The target is a DUF3850 domain-containing protein.

Target sequence: MEHFLKIQPQYFEEVRNGNKSFEIRKNDRDFKVGDTLYLQEYNPLAQEYTGEVVKREITYITNYAQQENYIVMAIV

Starting antibody Fv, numbered sequentially along its heavy (H:) and light (L:) chains: VH: QVQLQESGAGLVKPSETLSLTCGVAGGSVRAHLWSWIRQPPGKGLEWIGEILGDIYDNYNPSLKSRVTISVDTSKSQFSLKLSSVTAADTAVYYCARVEHGYYDSHYFAYWGQGTLVTVSS VL: DIQMTQSPSILSASVGDRVTITCRASQSIKLYVAWYQQKPGKAPTLVIYDTNKLHSGVPSRFSGTESGTEFTLTISSLQPDDFATYYCQQYSNSVYTFGQGTKLEIK

Predicted starting complex, target first:
């Protein structure tokens, strides 16, 4: 399954450079291990996509110690 | 506000390649998922495929062996090529922007006006 | 592929009527359904997305609901501008499919 997610520029840079290998999201999209994330850089002030995107795969999911309906996804 | 306009030859011979271009105004062609959808005269809608920049494409399995969608950022366009056409490929072809809602939504709020392509000898 | 079967194929109604159009999915799908209106010679226009959310500028007489594998578009008080063909579309997987359409005609 492919998921297309908005990500703010400061976090996009950290995912792109390999420093940030996880995403915390509300699980309204039925995320599963093996699914693909297309993280689209989105400027919330301008309310526009920048055109930059990175592709990642979900390798692990947990809701341990999260608010209701939130998950942590490991991504590579 | 984004505006889409299809262009290309309206008549294609059997066994040749159908080739269409969608001009995108009022937005970045790299910033969105784009789709081609067709409608045979007097019939319903069929999704052809979608593209995001040069990183992701996805095609209707029934057409996948014959279809290519591509993006040209320098011209603010995306395109459709459909090879080995037959009369069954006669349809109005629409380009559309894929919308992302709160879910992994792939629905279409912005459509071009459509262009009829007839496959005939 | 997920098939979307619309009913009825043709619906005759009068201005002011309450009308319903139904799509049945061939398998369980989530809330991933959109509805489109299409007038002759024109591109489809979005009415409802994510089963029950109204697209910007669409009148509040349009609504969408779901029960199991059935998805319903309702027009609470039919207006002259509403006579058109309606299509449902599912996007619960990576192969997007449309219903065959319902033509809403003046009685």
């Amino acid at each position: 399954m492919e998921h297309f997610l908005k990500i703010q520029p400061q976090y996009f840079e950290e995912v792109r450079n390999g420093n940030k290998s996880f995403e915390i999201r509300k699980n309204d999209r039925d995320f599963k291990v093996g699914d693909t994330l297309y993280l689209q850089e989105y400027n919330p002030l301008a309310q526009e996509y920048t055109g930059e995107v990175v592709k990642r795969e979900i390798t692990y999911i947990t809701n341990y110690a999260q608010q209701e309906n939130y998950i942590v996804m490991a991504i590579v | 506000q984004v505006q889409l306009q299809e262009s290309g030859a309206g008549l294609v011979k059997p066994s040749e390649t159908l080739s269409l271009t969608c001009g995108v105004a009022g937005g970045s062609v790299r910033a969105h998922l784009w789709s081609w959808i067709r409608q045979p005269p007097g019939k319903g809608l069929e999704w052809i495929g979608e593209i995001l920049g040069d990183i992701y494409d996805n095609y209707n399995p029934s057409l996948k062996s014959r279809v290519t969608i591509s993006v040209d950022t320098s011209k603010s366009q995306f395109s459709l090529k459909l090879s080995s056409v037959t009369a069954a490929d006669t349809a109005v072809y629409y380009c559309a922007r894929v919308e992302h809602g709160y879910y992994d939504s792939h629905y279409f709020a912005y459509w071009g006006q459509g262009t009829l392509v007839t496959v005939s000898s | 592929d997920i098939q979307m079967t619309q009913s009825p194929s043709i619906l005759s109604a009068s201005v002011g009527d309450r009308v319903t159009i139904t799509c049945r999915a061939s398998q369980s799908i989530k809330l991933y359904v959109a509805w489109y209106q299409q007038k002759p010679g024109k591109a489809p226009t979005l009415v409802i997305y994510d089963t029950n959310k109204l697209h910007s500028g669409v009148p509040s007489r349009f609504s969408g609901t779901e029960s199991g594998t059935e998805f319903t578009l309702t027009i609470s008080s039919l207006q002259p501008d509403d006579f058109a063909t309606y299509y449902c579309q599912q996007y619960s997987n990576s192969v997007y499919t449309f219903g065959q359409g319902t033509k809403l005609e003046i009685k």

All structures and binding effects here are computed, and only experiments could confirm them.

## Candidate 1: H:Leu52

The first mutation is leucine 52 to tryptophan, in CDR-H2. H:Leu52 rests against the target's Phe4, Gln40 and Val53 (target residues carry no prefix). This candidate is predicted to bind far worse than the starting design, which remains the running best. No reliable bound structure emerges, so I can only infer that the indole is too large for the space leucine fills.

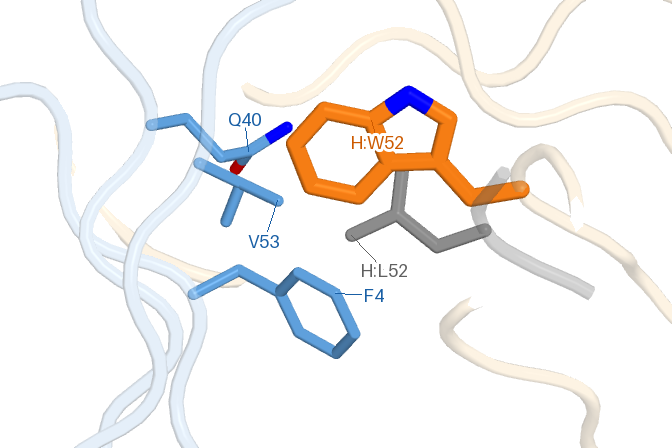
Leucine 52 to tryptophan in the heavy chain, with the old side chain gray, the new one orange and target Phe4, Gln40 and Val53 blue. Dashes in these pictures mark polar contacts in a single prediction; some don't hold up in repeat predictions, and the text doesn't count them.

## Candidate 2: H:His100 and H:Tyr103

Two CDR-H3 mutations come together, histidine 100 to methionine and tyrosine 103 to histidine. H:His100 lies against Phe4, and H:Tyr103 against Asp28. The pair is predicted to bind better and becomes the running best. H:Met100 keeps the Phe4 contact, while H:His103 hydrogen-bonds to the Asp28 backbone. Either a greasier neighbor for the phenyl ring or the new bond could account for the gain.

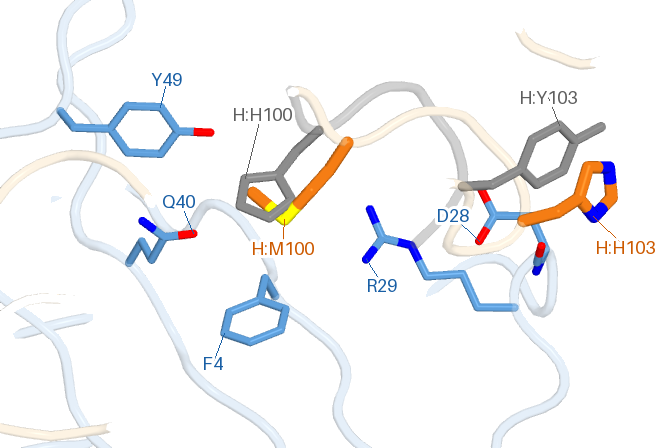
Heavy-chain histidine 100 to methionine and tyrosine 103 to histidine, with target Phe4, Asp28, Arg29, Gln40 and Tyr49.

## Candidate 3: L:Ser94

In CDR-L3, serine 94 to tyrosine replaces a residue that hydrogen-bonds to Glu2. Predicted binding is far worse than for the running best, so the serine stays. The complex cannot be modelled with confidence. Tyrosine also has a hydroxyl, but carries it much farther out on a rigid ring, which probably does not fit beside Glu2.

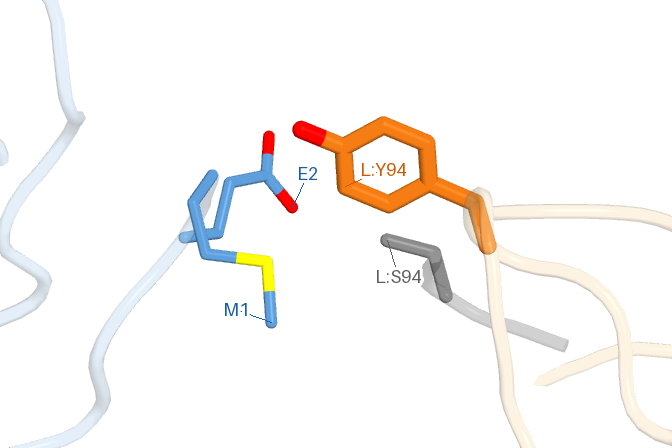
Light-chain serine 94 to tyrosine, near target Met1 and Glu2.

## Candidate 4: H:Ala31

Alanine 31 to leucine enlarges a CDR-H1 residue that sits against Tyr49. The candidate is predicted to bind far worse and is dropped. There is no trustworthy arrangement of the complex to inspect, but the loop may approach the target so closely that a methyl group fits where a branched side chain cannot.

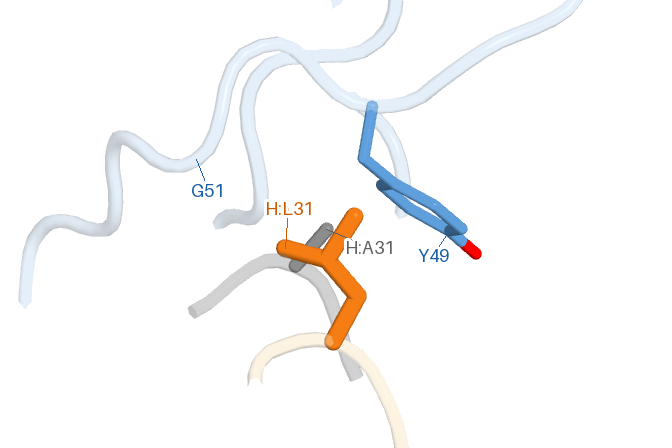
Heavy-chain alanine 31 to leucine, beside target Tyr49 and Gly51.

## Candidate 5: H:His103 and H:Asp104

This candidate combines histidine 103 to alanine with aspartate 104 to tyrosine, in CDR-H3. H:His103 bonds to the Asp28 backbone, while H:Asp104 touches Met1, hydrogen-bonds to His3 and forms a salt bridge with Arg29. Together the mutations make predicted binding worse, and neither is kept. H:Ala103 now touches Arg29 and H:Tyr104 retains only Met1. Losing the polar interactions is the likely cost, though I cannot divide it between the two sites.

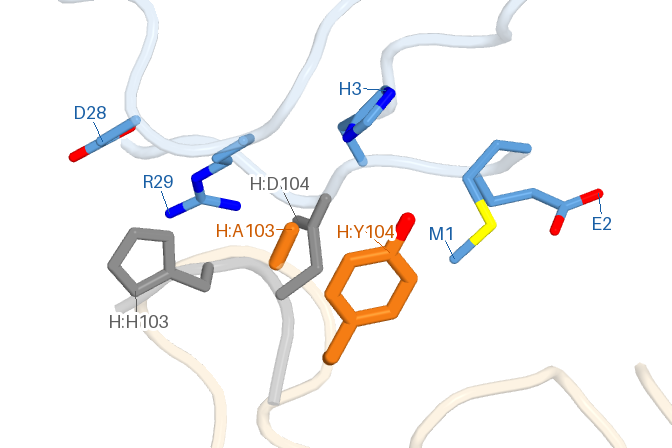
Heavy-chain histidine 103 to alanine and aspartate 104 to tyrosine, with target Met1, His3, Asp28 and Arg29.

## Candidate 6: H:Arg30 and H:Ala31

Arginine 30 to histidine comes with alanine 31 to lysine, in CDR-H1. H:Arg30 hydrogen-bonds to the Gly51 backbone, and H:Ala31 meets Tyr49. This version is predicted to bind worse, leaving the running best in place.

H:Lys31 stretches along Glu48 through Gly51, making a salt bridge to Glu48 and a hydrogen bond to the Tyr49 backbone. However, H:His30 touches Gly51 without the old bond, and H:Ile55 loses Tyr38 and Lys55. The new contacts may come at the price of shifting neighboring CDR-H2.

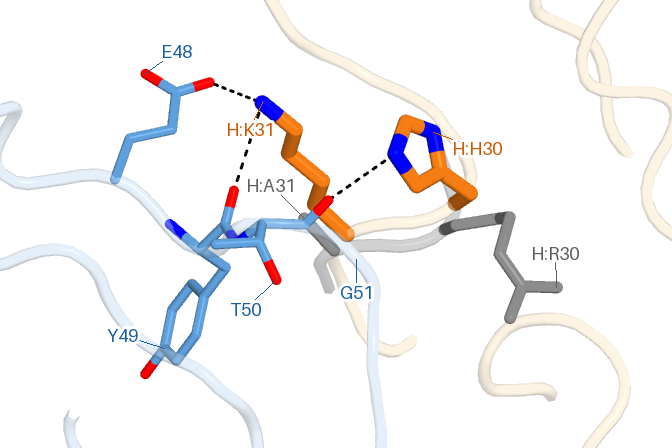
Heavy-chain arginine 30 to histidine and alanine 31 to lysine, along target Glu48, Tyr49, Thr50 and Gly51.

## Candidate 7: H:Gly101

Glycine 101 to glutamate adds a side chain where CDR-H3 only grazes Arg29. The prediction is for worse binding, and glycine is retained. Despite its complementary charge, H:Glu101 hardly reaches Arg29 either. The contacts do not explain the loss; perhaps the loop needs glycine's backbone freedom.

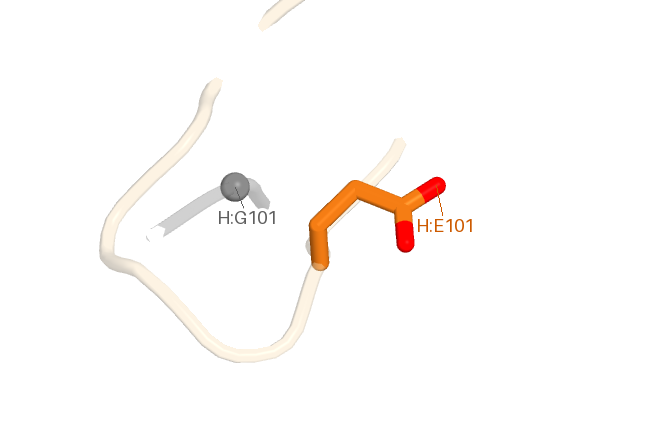
Heavy-chain glycine 101 to glutamate, with no target residue near enough to draw.

## Candidate 8: L:Tyr91

Tyrosine 91 to histidine alters a CDR-L3 residue that has no persistent contact with the target. The candidate is predicted to bind better, and L:His91 joins the running best. The histidine makes no lasting contact either, so the interface offers no direct explanation. An effect on how the neighboring loops sit is possible, but that is conjecture.

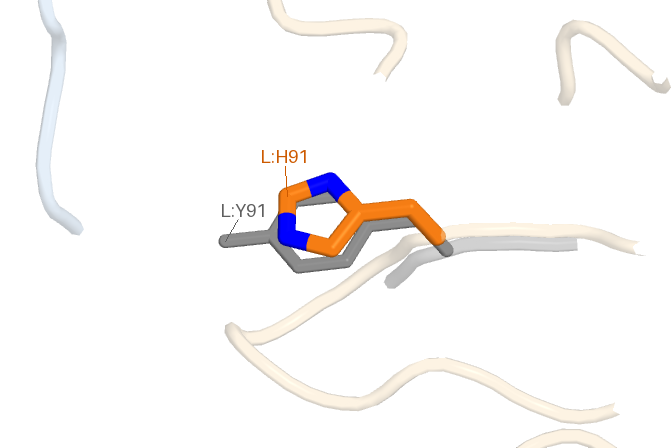
Light-chain tyrosine 91 to histidine, with no target residue close enough to appear.

## Candidate 9: H:Ala31

Alanine 31 to phenylalanine puts an aromatic ring where H:Ala31 meets Tyr49. Binding is predicted to be far worse, so alanine stays. H:Phe31 touches Tyr49, Thr50 and Gly51, and H:Arg30 gains packing against Gly51, so the contacts alone do not explain the result. With the leucine and lysine candidates, it suggests that bulk here disturbs the seating of the loop even when it covers more target surface.

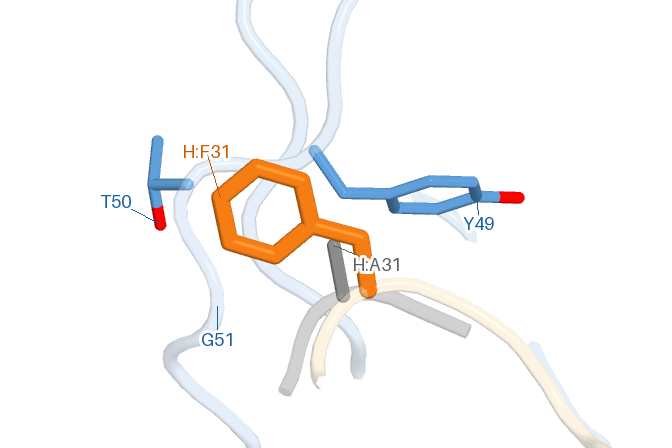
Heavy-chain alanine 31 to phenylalanine, with target Tyr49, Thr50 and Gly51.

## Candidate 10: H:Leu52

Leucine 52 to tryptophan returns, now in a design carrying H:Met100, H:His103 and L:His91. H:Leu52 still lies among Phe4, Gln40 and Val53. Again the mutant is predicted to bind far worse and is discarded. As before, it yields no dependable complex, which suggests that the changes elsewhere have opened no room for an indole.

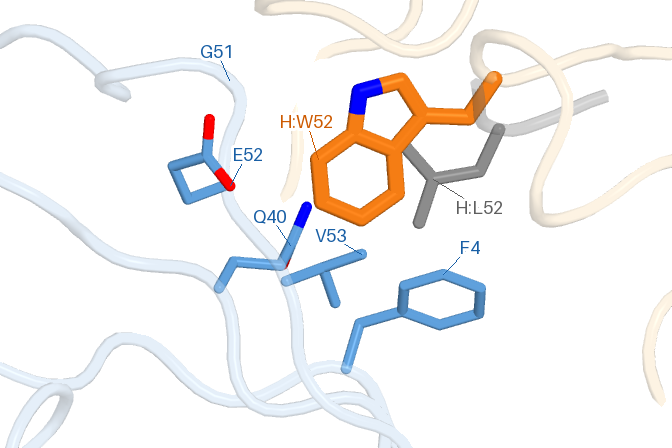
Heavy-chain leucine 52 to tryptophan, among target Phe4, Gln40, Gly51, Glu52 and Val53.

## Candidate 11: H:Tyr56 and L:Ser94

Tyrosine 56 to phenylalanine in CDR-H2 is paired with serine 94 to arginine in CDR-L3. H:Tyr56 lies against Glu2, Phe4 and Tyr38, and L:Ser94 hydrogen-bonds to Glu2. The combination is predicted to bind worse and is set aside. H:Phe56 keeps the same neighbors and L:Arg94 forms a salt bridge with Glu2, while H:Ile55 loses Val54. The missing tyrosine hydroxyl or the arginine's bulk could be responsible; the new charge pair evidently does not compensate.

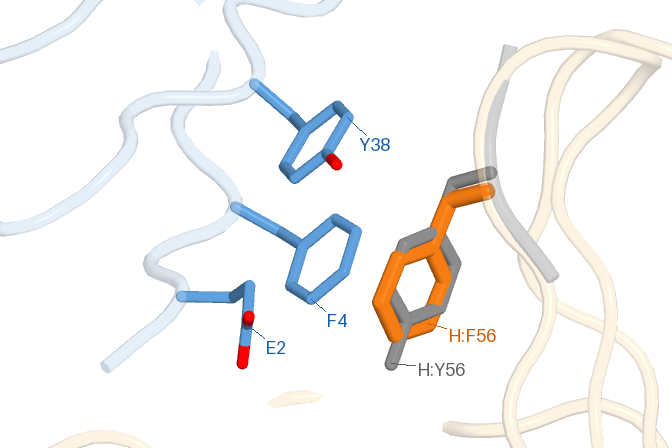
Heavy-chain tyrosine 56 to phenylalanine, with target Glu2, Phe4 and Tyr38.

## Candidate 12: H:Leu52

Leucine 52 to isoleucine keeps the size of the side chain touching Phe4, Gln40 and Val53 but moves its branch point. Predicted binding comes out worse, and leucine remains. H:Ile52 still meets Gln40 and Val53 but no longer Phe4. Shape seems to matter as well as volume, with leucine's fork, farther from the backbone, better placed to reach the ring.

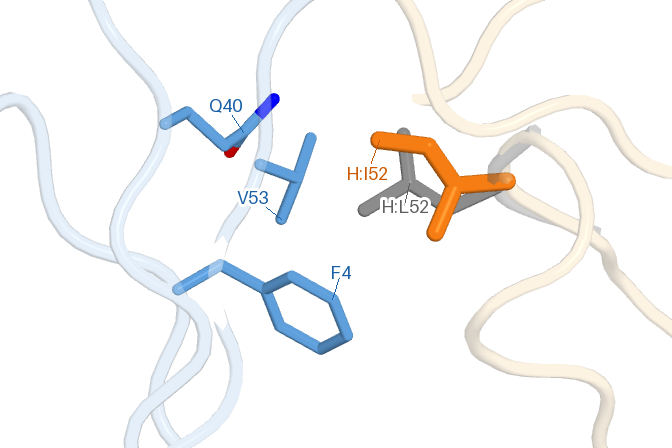
Heavy-chain leucine 52 to isoleucine, beside target Phe4, Gln40 and Val53.

## Candidate 13: H:Met100

Methionine 100 to tyrosine changes a CDR-H3 residue that leans on Phe4. This candidate is predicted to bind far better and takes over as the running best. H:Tyr100 preserves the Phe4 contact and also reaches Gln40, to which it hydrogen-bonds, although H:Asp104 loses touch with Met1. Tyrosine probably suits this mixed patch because it offers a ring to the phenylalanine and a hydroxyl to the glutamine.

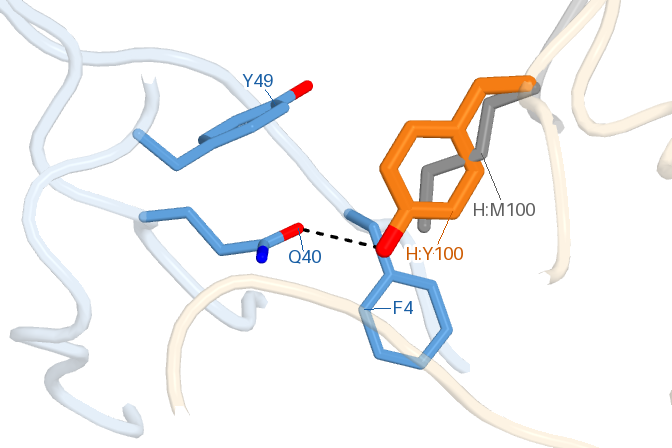
Heavy-chain methionine 100 to tyrosine, with target Phe4, Gln40 and Tyr49.

## Candidate 14: H:Leu33 and L:Asn93

Leucine 33 to histidine in CDR-H1 accompanies asparagine 93 to phenylalanine in CDR-L3. H:Leu33 contacts Phe4, whereas L:Asn93 only brushes Met1. The result is far worse predicted binding, and both are dropped.

H:His33 still meets Phe4, L:Phe93 remains marginal, and H:Tyr100 gains Tyr49. However, the hydrogen bonds from H:Arg30 to the Gly51 backbone and from the H:Ala31 backbone to Gln40 disappear. A polar ring beside Phe4 may unsettle CDR-H1, but the light-chain mutation could also contribute.

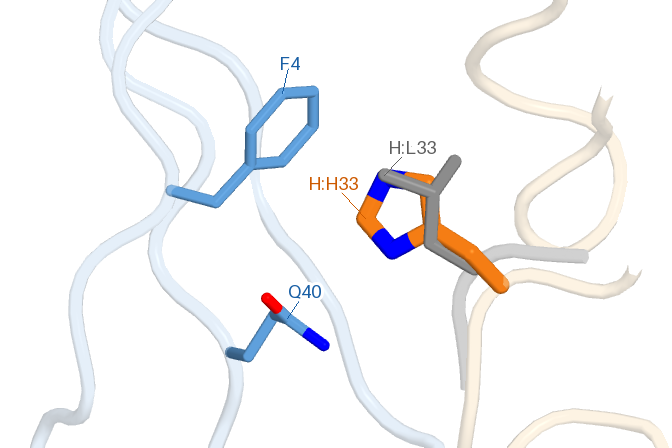
Heavy-chain leucine 33 to histidine, near target Phe4 and Gln40.

## Candidate 15: H:Leu33

Leucine 33 to valine shortens the same neighbor of Phe4. Predicted binding is essentially unchanged, and the running best keeps its leucine. H:Val33 still reaches Phe4; H:Arg30 loses its bond to Gly51, while H:Asp104 regains Met1. This position appears to tolerate a smaller side chain that is still aliphatic.

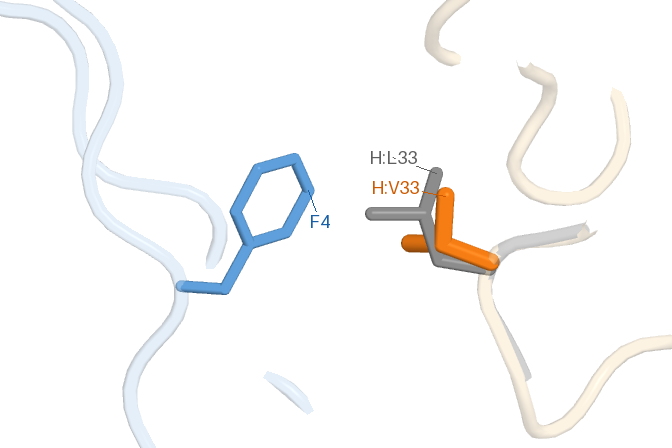
Heavy-chain leucine 33 to valine, next to target Phe4.

## Candidate 16: H:Leu52 and H:Asp104

Here leucine 52 to valine is combined with aspartate 104 to glutamate. H:Leu52 touches Phe4, Gln40 and Val53, and H:Asp104 engages His3 and Arg29. The candidate is predicted to bind far worse and goes no further. H:Glu104 preserves the hydrogen bond and salt bridge, but H:Val52 scarcely reaches its neighbors, and H:Tyr56 loses a hydrogen bond to Glu2. I suspect the gap left by valine, although the longer acid may share the blame.

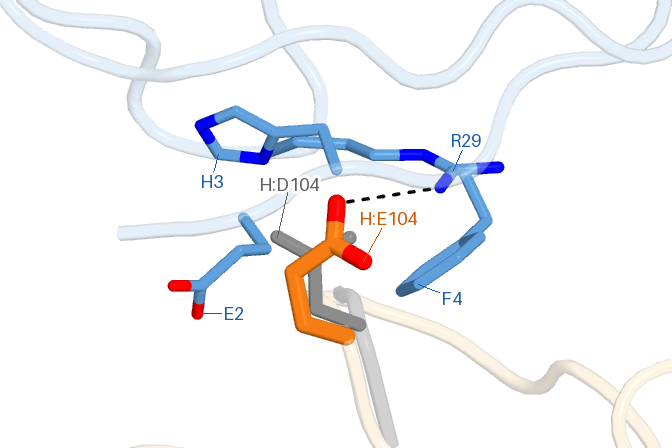
Heavy-chain aspartate 104 to glutamate, with target Glu2, His3, Phe4 and Arg29.

## Candidate 17: H:Tyr100

Tyrosine 100 to leucine puts an aliphatic group in place of the residue that contacts Phe4 and hydrogen-bonds to Gln40. It is predicted to bind worse, so tyrosine stays. H:Leu100 touches Phe4 but not Gln40; H:Arg30 also loses its Gly51 bond, while H:Asp104 picks up Met1. Like methionine, leucine seems to satisfy only the nonpolar part of this patch.

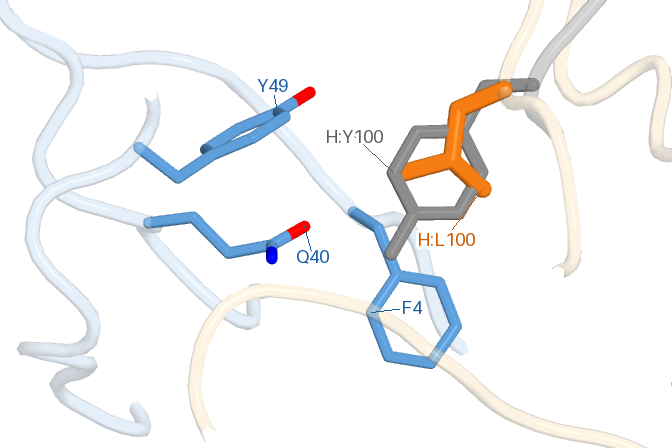
Heavy-chain tyrosine 100 to leucine, with target Phe4, Gln40 and Tyr49.

## The overall best and what the target favors

Candidate 13 is the best design overall. It differs from the start by histidine 100 to tyrosine and tyrosine 103 to histidine in the heavy chain, and tyrosine 91 to histidine in the light chain. It is predicted to bind far better than the start, with a confidently modelled interface.

Final sequence: VH: QVQLQESGAGLVKPSETLSLTCGVAGGSVRAHLWSWIRQPPGKGLEWIGEILGDIYDNYNPSLKSRVTISVDTSKSQFSLKLSSVTAADTAVYYCARVEYGYHDSHYFAYWGQGTLVTVSS VL: DIQMTQSPSILSASVGDRVTITCRASQSIKLYVAWYQQKPGKAPTLVIYDTNKLHSGVPSRFSGTESGTEFTLTISSLQPDDFATYYCQQHSNSVYTFGQGTKLEIK

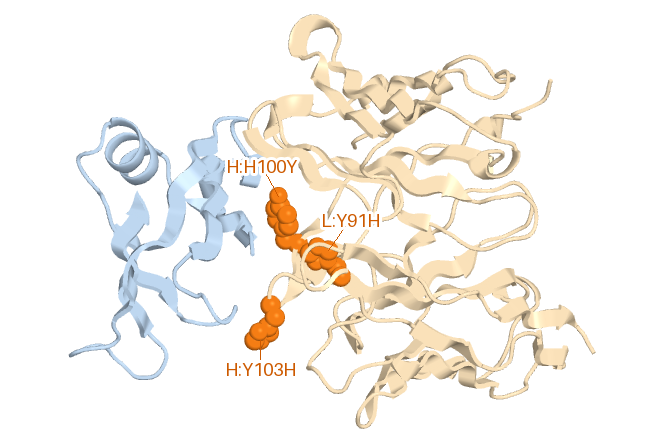
The whole final complex, with the target pale blue, the binder pale orange and side chains that differ from the start as orange spheres.

The predictions favor a hydrophobic and aromatic collar around the target's Phe4, built from H:Leu33, H:Leu52, H:Tyr56, H:Tyr100 and H:His106, with H:Ile55 extending it over Tyr38 and Val53 through Lys55. Tyrosine is the best residue tried at H:100, probably because it also bonds to Gln40. H:52 favors leucine's particular size and shape, whereas H:33 accepts leucine or valine.

Around that center, the favored design has an acid at H:104 for His3 and Arg29, hydrogen bonds from H:Arg30 and H:His103 to the target backbone, and the hydroxyls of H:Tyr56 and L:Ser94 for Glu2. Most of these positions change only in paired mutations, so their individual worth is less certain. Away from close contact, the predictions prefer histidine to tyrosine at L:91 and glycine to glutamate at H:101.

They argue against bulk at H:31 and L:94, against enlarging or reshaping H:Leu52, and against stripping the polar contacts from CDR-H3. Extra contacts, even salt bridges, do not by themselves mean better predicted binding to this target.